# Side-chain changes in a minibinder against TsaE

The starting design was a 71-residue minibinder that laid one strand alongside a strand of its target, the bacterial tRNA threonylcarbamoyladenosine biosynthesis protein TsaE. All structures and binding outcomes here were computed, and none was measured.

Target sequence: MSARAFTSNSEADTRAIASRLAAGLAPGVVLLLSGDLGAGKTVFVRGLAEGLGIMADQVTSPTFTLVHEYRGGRLPLIHVDLYRLDRADLDDIGLDQDLAGTGVTAVEWPERLIRRHAGAVAIHLTDLGANRRTVTVEQSGGWPQTSP

Starting binder: RFYRIEFGNFTIYIPKEGKSIEELKSEEFQEEIREILRRYARSPTFRIRFSEDVPEEIKELVRELAREVLQ

Here is the predicted structure of the unmutated complex.
């Protein structure tokens, strides 16, 4: 398991971090985005969209609808928000190989998941106030670094 | 399984389990659909497509909101 931390001083910084990470993402990767409300999870997803070349300047969290899909970039971006669910299994809600395997899947509120997804990348955003954040990236294999 | 509603290159997936017709008619859902329409309806290739299993009442609601937004 390896971890890297970045400091962001603005929404634009958060998007730039996400955009740079998106450049190396392969089809089927799952990103688990944790952090409190207002910590910047949706801003991070906008950065992912930008890095994939998706024209999605209005990415919004799909809290009610659960899943939004954006096409038109290098890979589809599948944006999932589990906030309203008590317990979730991505297979049970239909994010199996057919939907999630073709693109980049970004999951907000992954604490609701009842099982760990092997190969998922954990992204944790910690709000430091004044539009500053720490972005921590933890990898357990299957993305540019394997764990030590 | 999902209900699927396509707005051009943007698609929403609504889980069938745990969603009642009344929730899909809620003001929260309606406002979300209005926001999507305001954002995406300007595209010359814009079109709305529904999966066949979307309840007719919900299809009618979305079409009405589209007419409202595009006035």

The binder's Asn9, Thr11 and Tyr13 made backbone hydrogen bonds to the target's Arg71, Glu69 and Val67, respectively. Its second helix covered the target loop containing Phe64 and Thr65. Each design below was made from, and compared with, the best so far, called the reference.

## Glu28 to Ser, Phe29 to Leu and Glu32 to Asp

These three changes in the second helix were predicted to weaken binding and were dropped. Leu29 still rested on target Phe64, but Ser28 lost both that contact and a salt bridge to target Arg84. Asp32, one carbon shorter than glutamate, lost the hydrogen bonds to target Thr65 and His68. Reduced reach may explain the result, though no change was isolated.

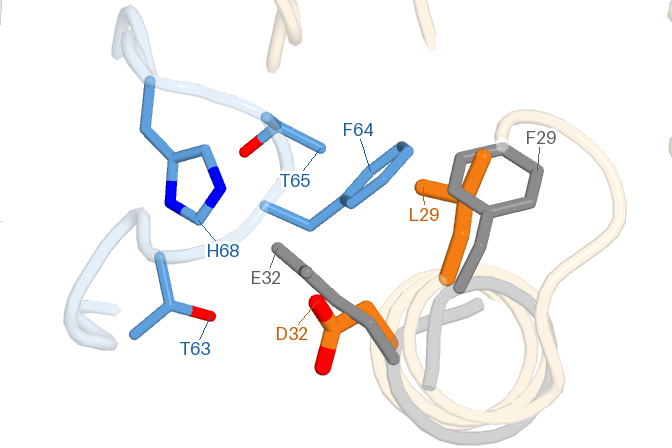
Glu32 to Asp and Phe29 to Leu, with old side chains gray, new ones orange, and target residues, including Phe64, Thr65 and His68, blue. These views use one predicted model apiece and draw its polar contacts as dashes; the description keeps to bonds found in a majority of the models.

## Thr11 to Asn

With Thr11 changed to Asn in the second strand, the design ranked higher and became the reference. Asn11 kept the backbone pairing with target Glu69 and added a side-chain hydrogen bond to it. An amide is a good donor for a carboxylate, which may have contributed.

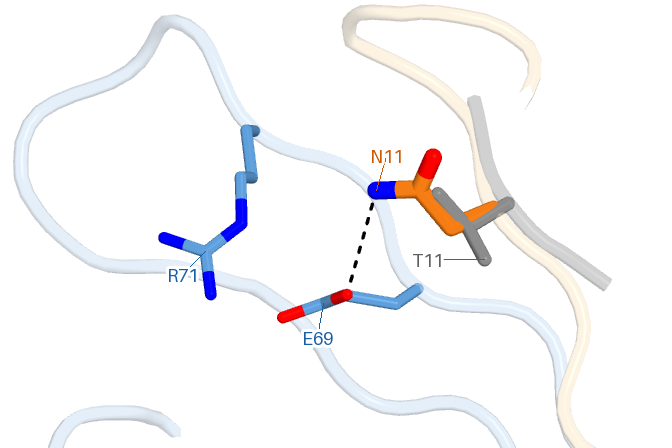
Thr11 to Asn beside target Glu69 and Arg71.

## Phe2 to Leu, Phe10 to Glu and Tyr13 to Arg

The predicted effect of these strand changes was negative, so the reference stood. Leu2 retained target Ile93 but lost Val67 and Gly94, while Glu10 replaced packing against target His68 with a hydrogen bond. Arg13 formed salt bridges to target Glu69 and Asp98, but left Leu99, and binder Asn11 lost its side-chain bond. The new charge pairs apparently did not offset the losses.

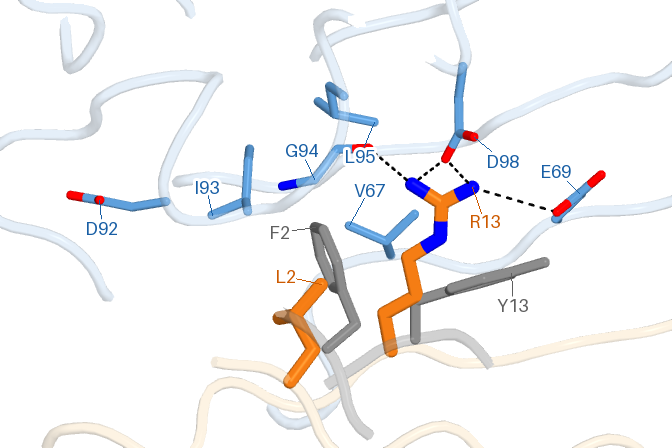
Tyr13 to Arg and Phe2 to Leu near target Val67, Glu69, Ile93 and Asp98.

## Asn9 to Met, Glu32 to Leu and Arg39 to Ser

This combination ranked about level with the reference and was not kept. In its loop, Met9 met target Arg71 as asparagine had. Leu32 only grazed target Phe64 and Thr65, and Ser39 gave up hydrogen bonds to target Gln58 and Thr60. The contacts do not explain why these losses were tolerated.

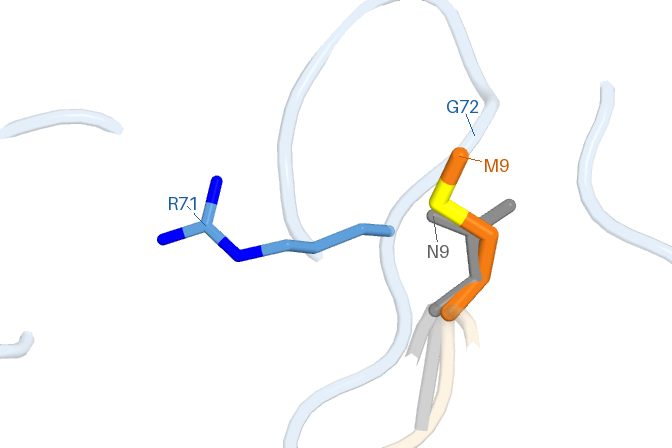
Asn9 to Met next to target Arg71 and Gly72.

## Asn11 to His

The His11 design was predicted to bind worse, and Asn11 stayed. Histidine preserved both the backbone and side-chain hydrogen bonds to target Glu69, so those bonds alone cannot account for asparagine's advantage. Binder Glu23 lost contact with target Phe64, but the cause remained unclear.

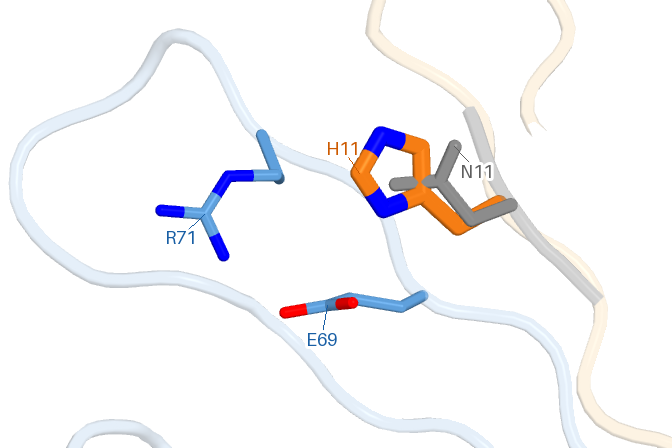
Asn11 to His with target Glu69 and Arg71.

## Asn11 to Tyr

Tyrosine at position 11 ranked lower than asparagine and was discarded. It kept the backbone pairing, lay against target Glu69 and Arg71, and hydrogen-bonded through its side chain to Arg71 instead of Glu69. Together with histidine, it suggested that rings suit this position poorly, even when they add contact.

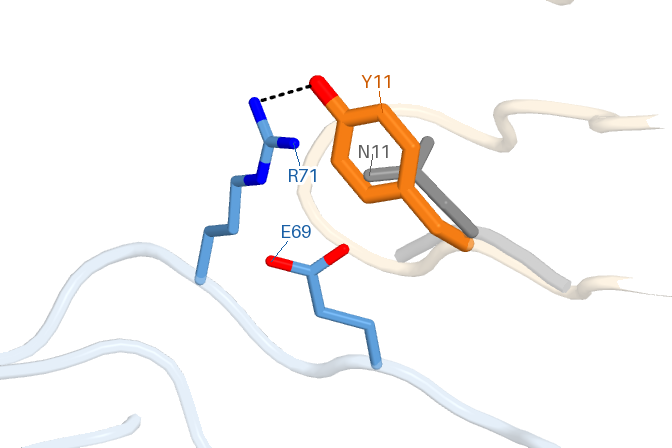
Asn11 to Tyr alongside target Glu69 and Arg71.

## Glu6 to Asp, Phe10 to Met and Lys19 to Tyr

Together, these changes were predicted to strengthen binding, and all three entered the reference. Position 6 had no lasting target contact before or after, and Met10 covered target His68 and Tyr70 as phenylalanine had.

The loop residue Lys19 had offered only a hydrogen bond to the backbone of target Phe64. Tyr19 kept it, bonded to target Arg84, and settled against Phe64, Thr65, Leu66 and Arg84. A ring tipped with a hydroxyl suits such a mixed nonpolar and polar patch, although its contribution was not separated from the others.

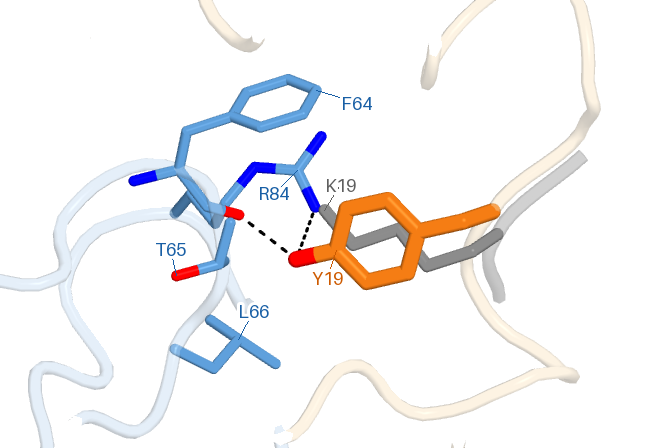
Lys19 to Tyr among target Phe64, Thr65, Leu66 and Arg84.

## Tyr13 to Asn

Replacing Tyr13 with Asn left predicted binding about the same, so tyrosine remained. The ring's packing against target Val67, Glu69 and Leu99 disappeared, but Asn13 still hydrogen-bonded to Glu69 and gained a bond to the backbone of target Gly94. That new contact may have compensated.

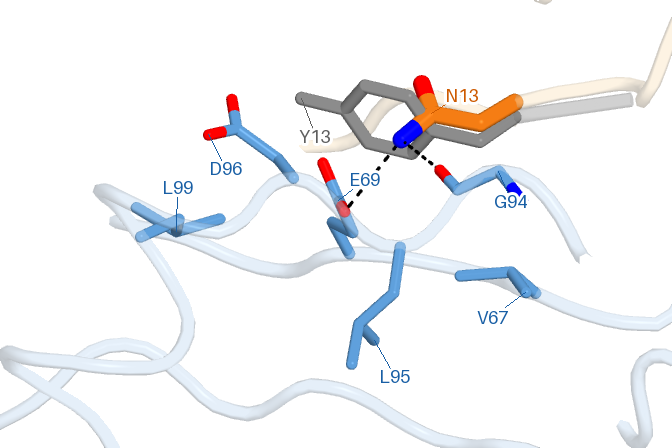
Tyr13 to Asn near target Val67, Glu69, Gly94 and Leu99.

## Phe29 to Ile

The predicted effect of Ile29 was neutral, and it was not adopted. Like phenylalanine, it touched target Phe64 and Thr65 from the second helix, suggesting that nonpolar bulk served here without an aromatic ring.

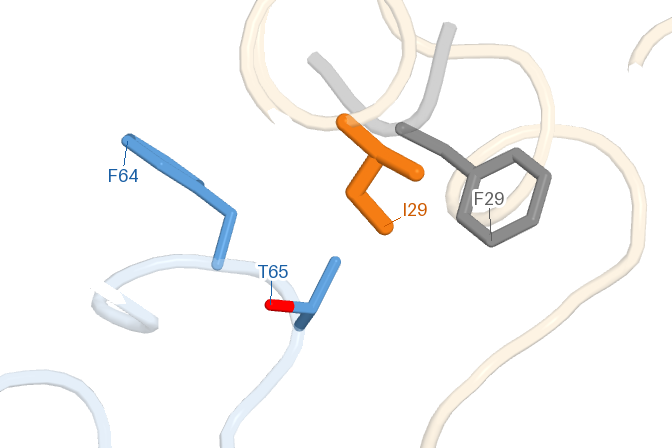
Phe29 to Ile beside target Phe64 and Thr65.

## Tyr13 to Glu

Changing Tyr13 to Glu was predicted to weaken binding, leaving the reference in place. Backbone pairing with target Val67 survived, but packing against Val67 and Leu99 did not. A negative charge now sat near target Glu69, where a hydrogen bond had been. Since asparagine had shed the ring without penalty, repulsion was the likelier cause.

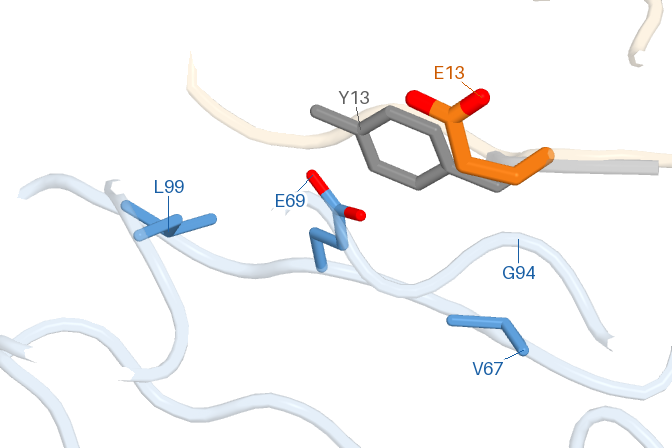
Tyr13 to Glu with target Val67, Glu69, Gly94 and Leu99.

## Arg39 to Trp

With Trp39 in the second helix, the design ranked much as before and was set aside. Tryptophan kept the hydrogen bond to the backbone of target Asp57 and the contact with Gln58. It lost target Thr60 but removed a positive charge near target Arg46, perhaps an even trade.

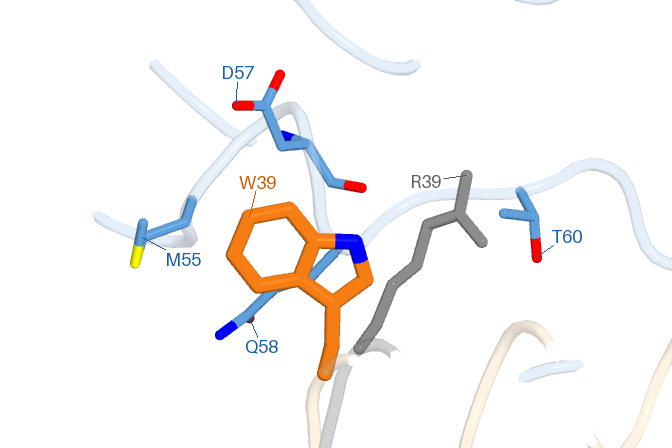
Arg39 to Trp near target Asp57, Gln58 and Thr60.

## Pro15 to Lys

Lys15 made little difference to predicted binding, and proline was retained. Pro15, in the second strand, had rested against target Leu66 and Ile93. Lysine exchanged those nonpolar contacts for a hydrogen bond to the backbone of target Asp92, apparently of similar worth.

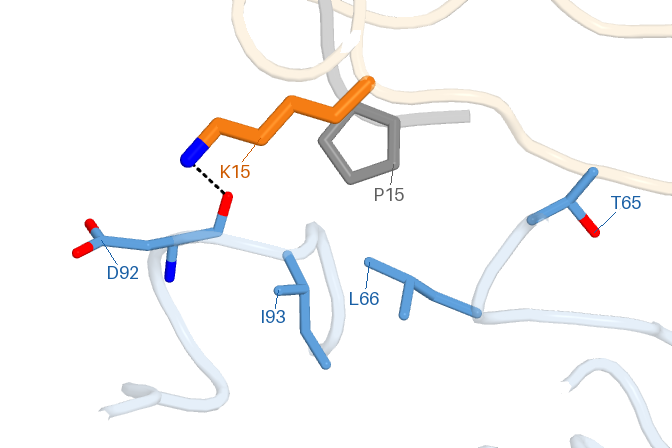
Pro15 to Lys among target Leu66, Asp92 and Ile93.

## Met10 to Glu

The Glu10 design was predicted to bind worse, so methionine stayed. Glutamate still touched target Tyr70, but hydrogen-bonded to His68 instead of packing against it. Elsewhere, binder Tyr19 lost its bond to target Arg84. Shielding a charge from water is costly, so these two target rings probably favored a nonpolar neighbor.

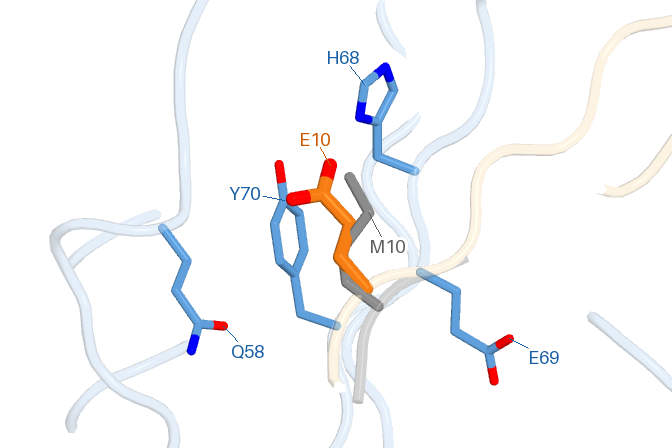
Met10 to Glu beside target His68 and Tyr70.

## Phe2 to Thr

Changing Phe2 to Thr in the first strand had a positive predicted effect, and this design became the reference. Both residues touched only target Gly94, so the contacts do not explain the gain. Phenylalanine had already lost its original partners, target Val67 and Ile93, and a smaller, polar residue may have suited the site better.

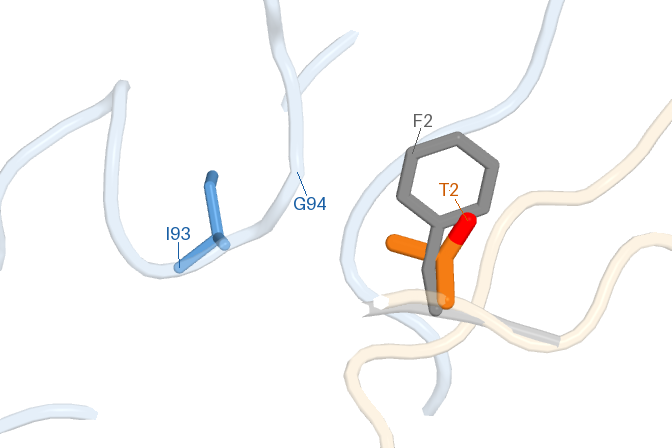
Phe2 to Thr next to target Ile93 and Gly94.

## Asn11 to Asp, Tyr19 to Ser and Tyr40 to Glu

This trio ranked far lower and was rejected. Asp11 gained a salt bridge to target Arg71 but brought negative charge close to Glu69. Ser19 lost tyrosine's contacts with target Phe64, Leu66 and Arg84. In the second helix, Glu40 hydrogen-bonded to target Gln58 but no longer packed against it or Tyr70. Repulsion and the loss of either ring could each have contributed.

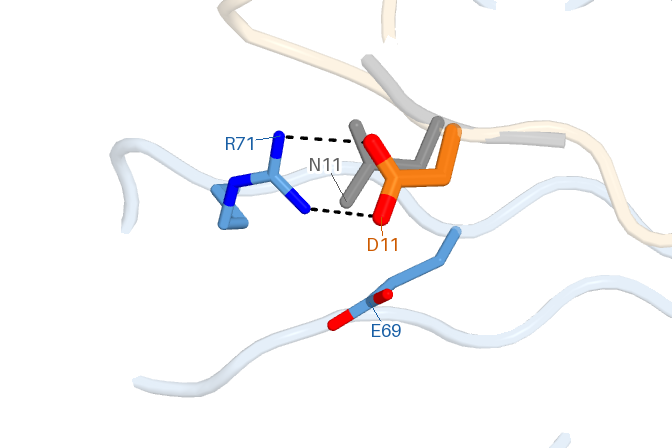
Asn11 to Asp near target Glu69 and Arg71.

## Arg1 to Gly, Asn11 to Thr and Glu23 to Asp

Predicted binding was essentially unchanged by these changes, which were not carried forward. Gly1 lost arginine's salt bridge to target Asp92 and its bond to the Asp91 backbone. The Thr11 side chain bonded to target Arg71 instead of Glu69, while position 23, in the first helix, stayed at the fringe. The contacts leave open why returning to threonine cost nothing overall here.

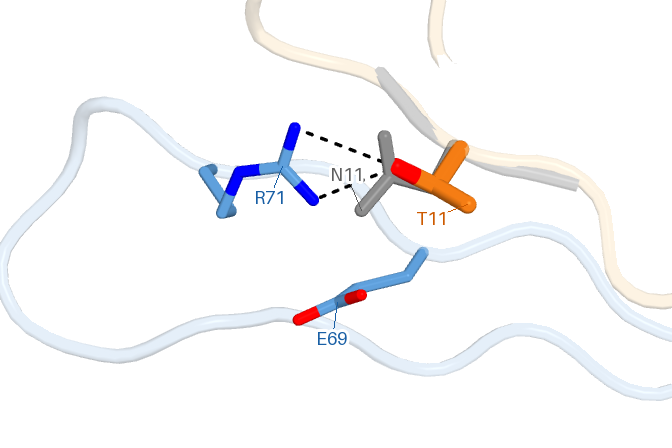
Asn11 to Thr with target Glu69 and Arg71.

## The final design

The best design was the one that introduced Phe2 to Thr, having inherited Glu6 to Asp, Phe10 to Met, Thr11 to Asn and Lys19 to Tyr. It ranked far higher than the start, and its interface was predicted with confidence.

Final binder: RTYRIDFGNMNIYIPKEGYSIEELKSEEFQEEIREILRRYARSPTFRIRFSEDVPEEIKELVRELAREVLQ

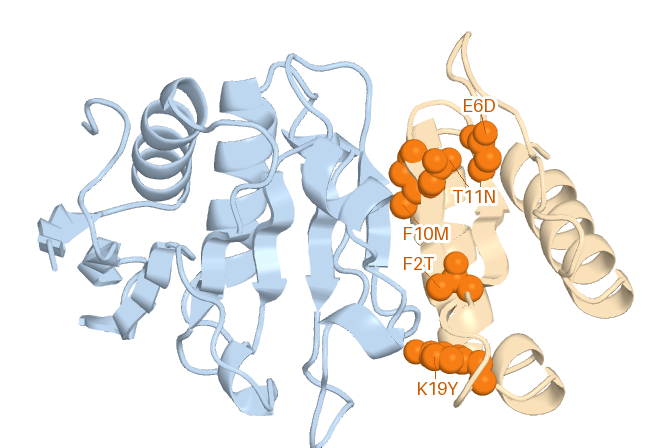
The whole final complex, with the target pale blue, the binder pale orange, and side chains that differ from the start as orange spheres.

## What TsaE wants from a binder

The predictions favored a binder whose positions 9, 11 and 13 paired by backbone with target Arg71, Glu69 and Val67. Facing Glu69, they preferred neutral hydrogen-bond donors: compact Asn at 11, and Tyr or Asn at 13. Position 10 did best as a nonpolar residue against target His68 and Tyr70, and Thr outranked Phe at position 2.

Around target Phe64 and Thr65, the favored design offered Tyr19, a hydrophobic residue at 29, and Glu28 and Glu32, although Leu32 was tolerated in one combination. Binder Tyr40 covered target Gln58 and Tyr70, while positions 15 and 39 accepted quite different chemistry.

The predictions disfavored Glu at binder positions 10 and 13, and His or Tyr at 11. On the weaker evidence of combined changes, they also argued against shortening residues 28, 29 and 32 together, and against placing Asp at 11 while removing the tyrosines at 19 and 40.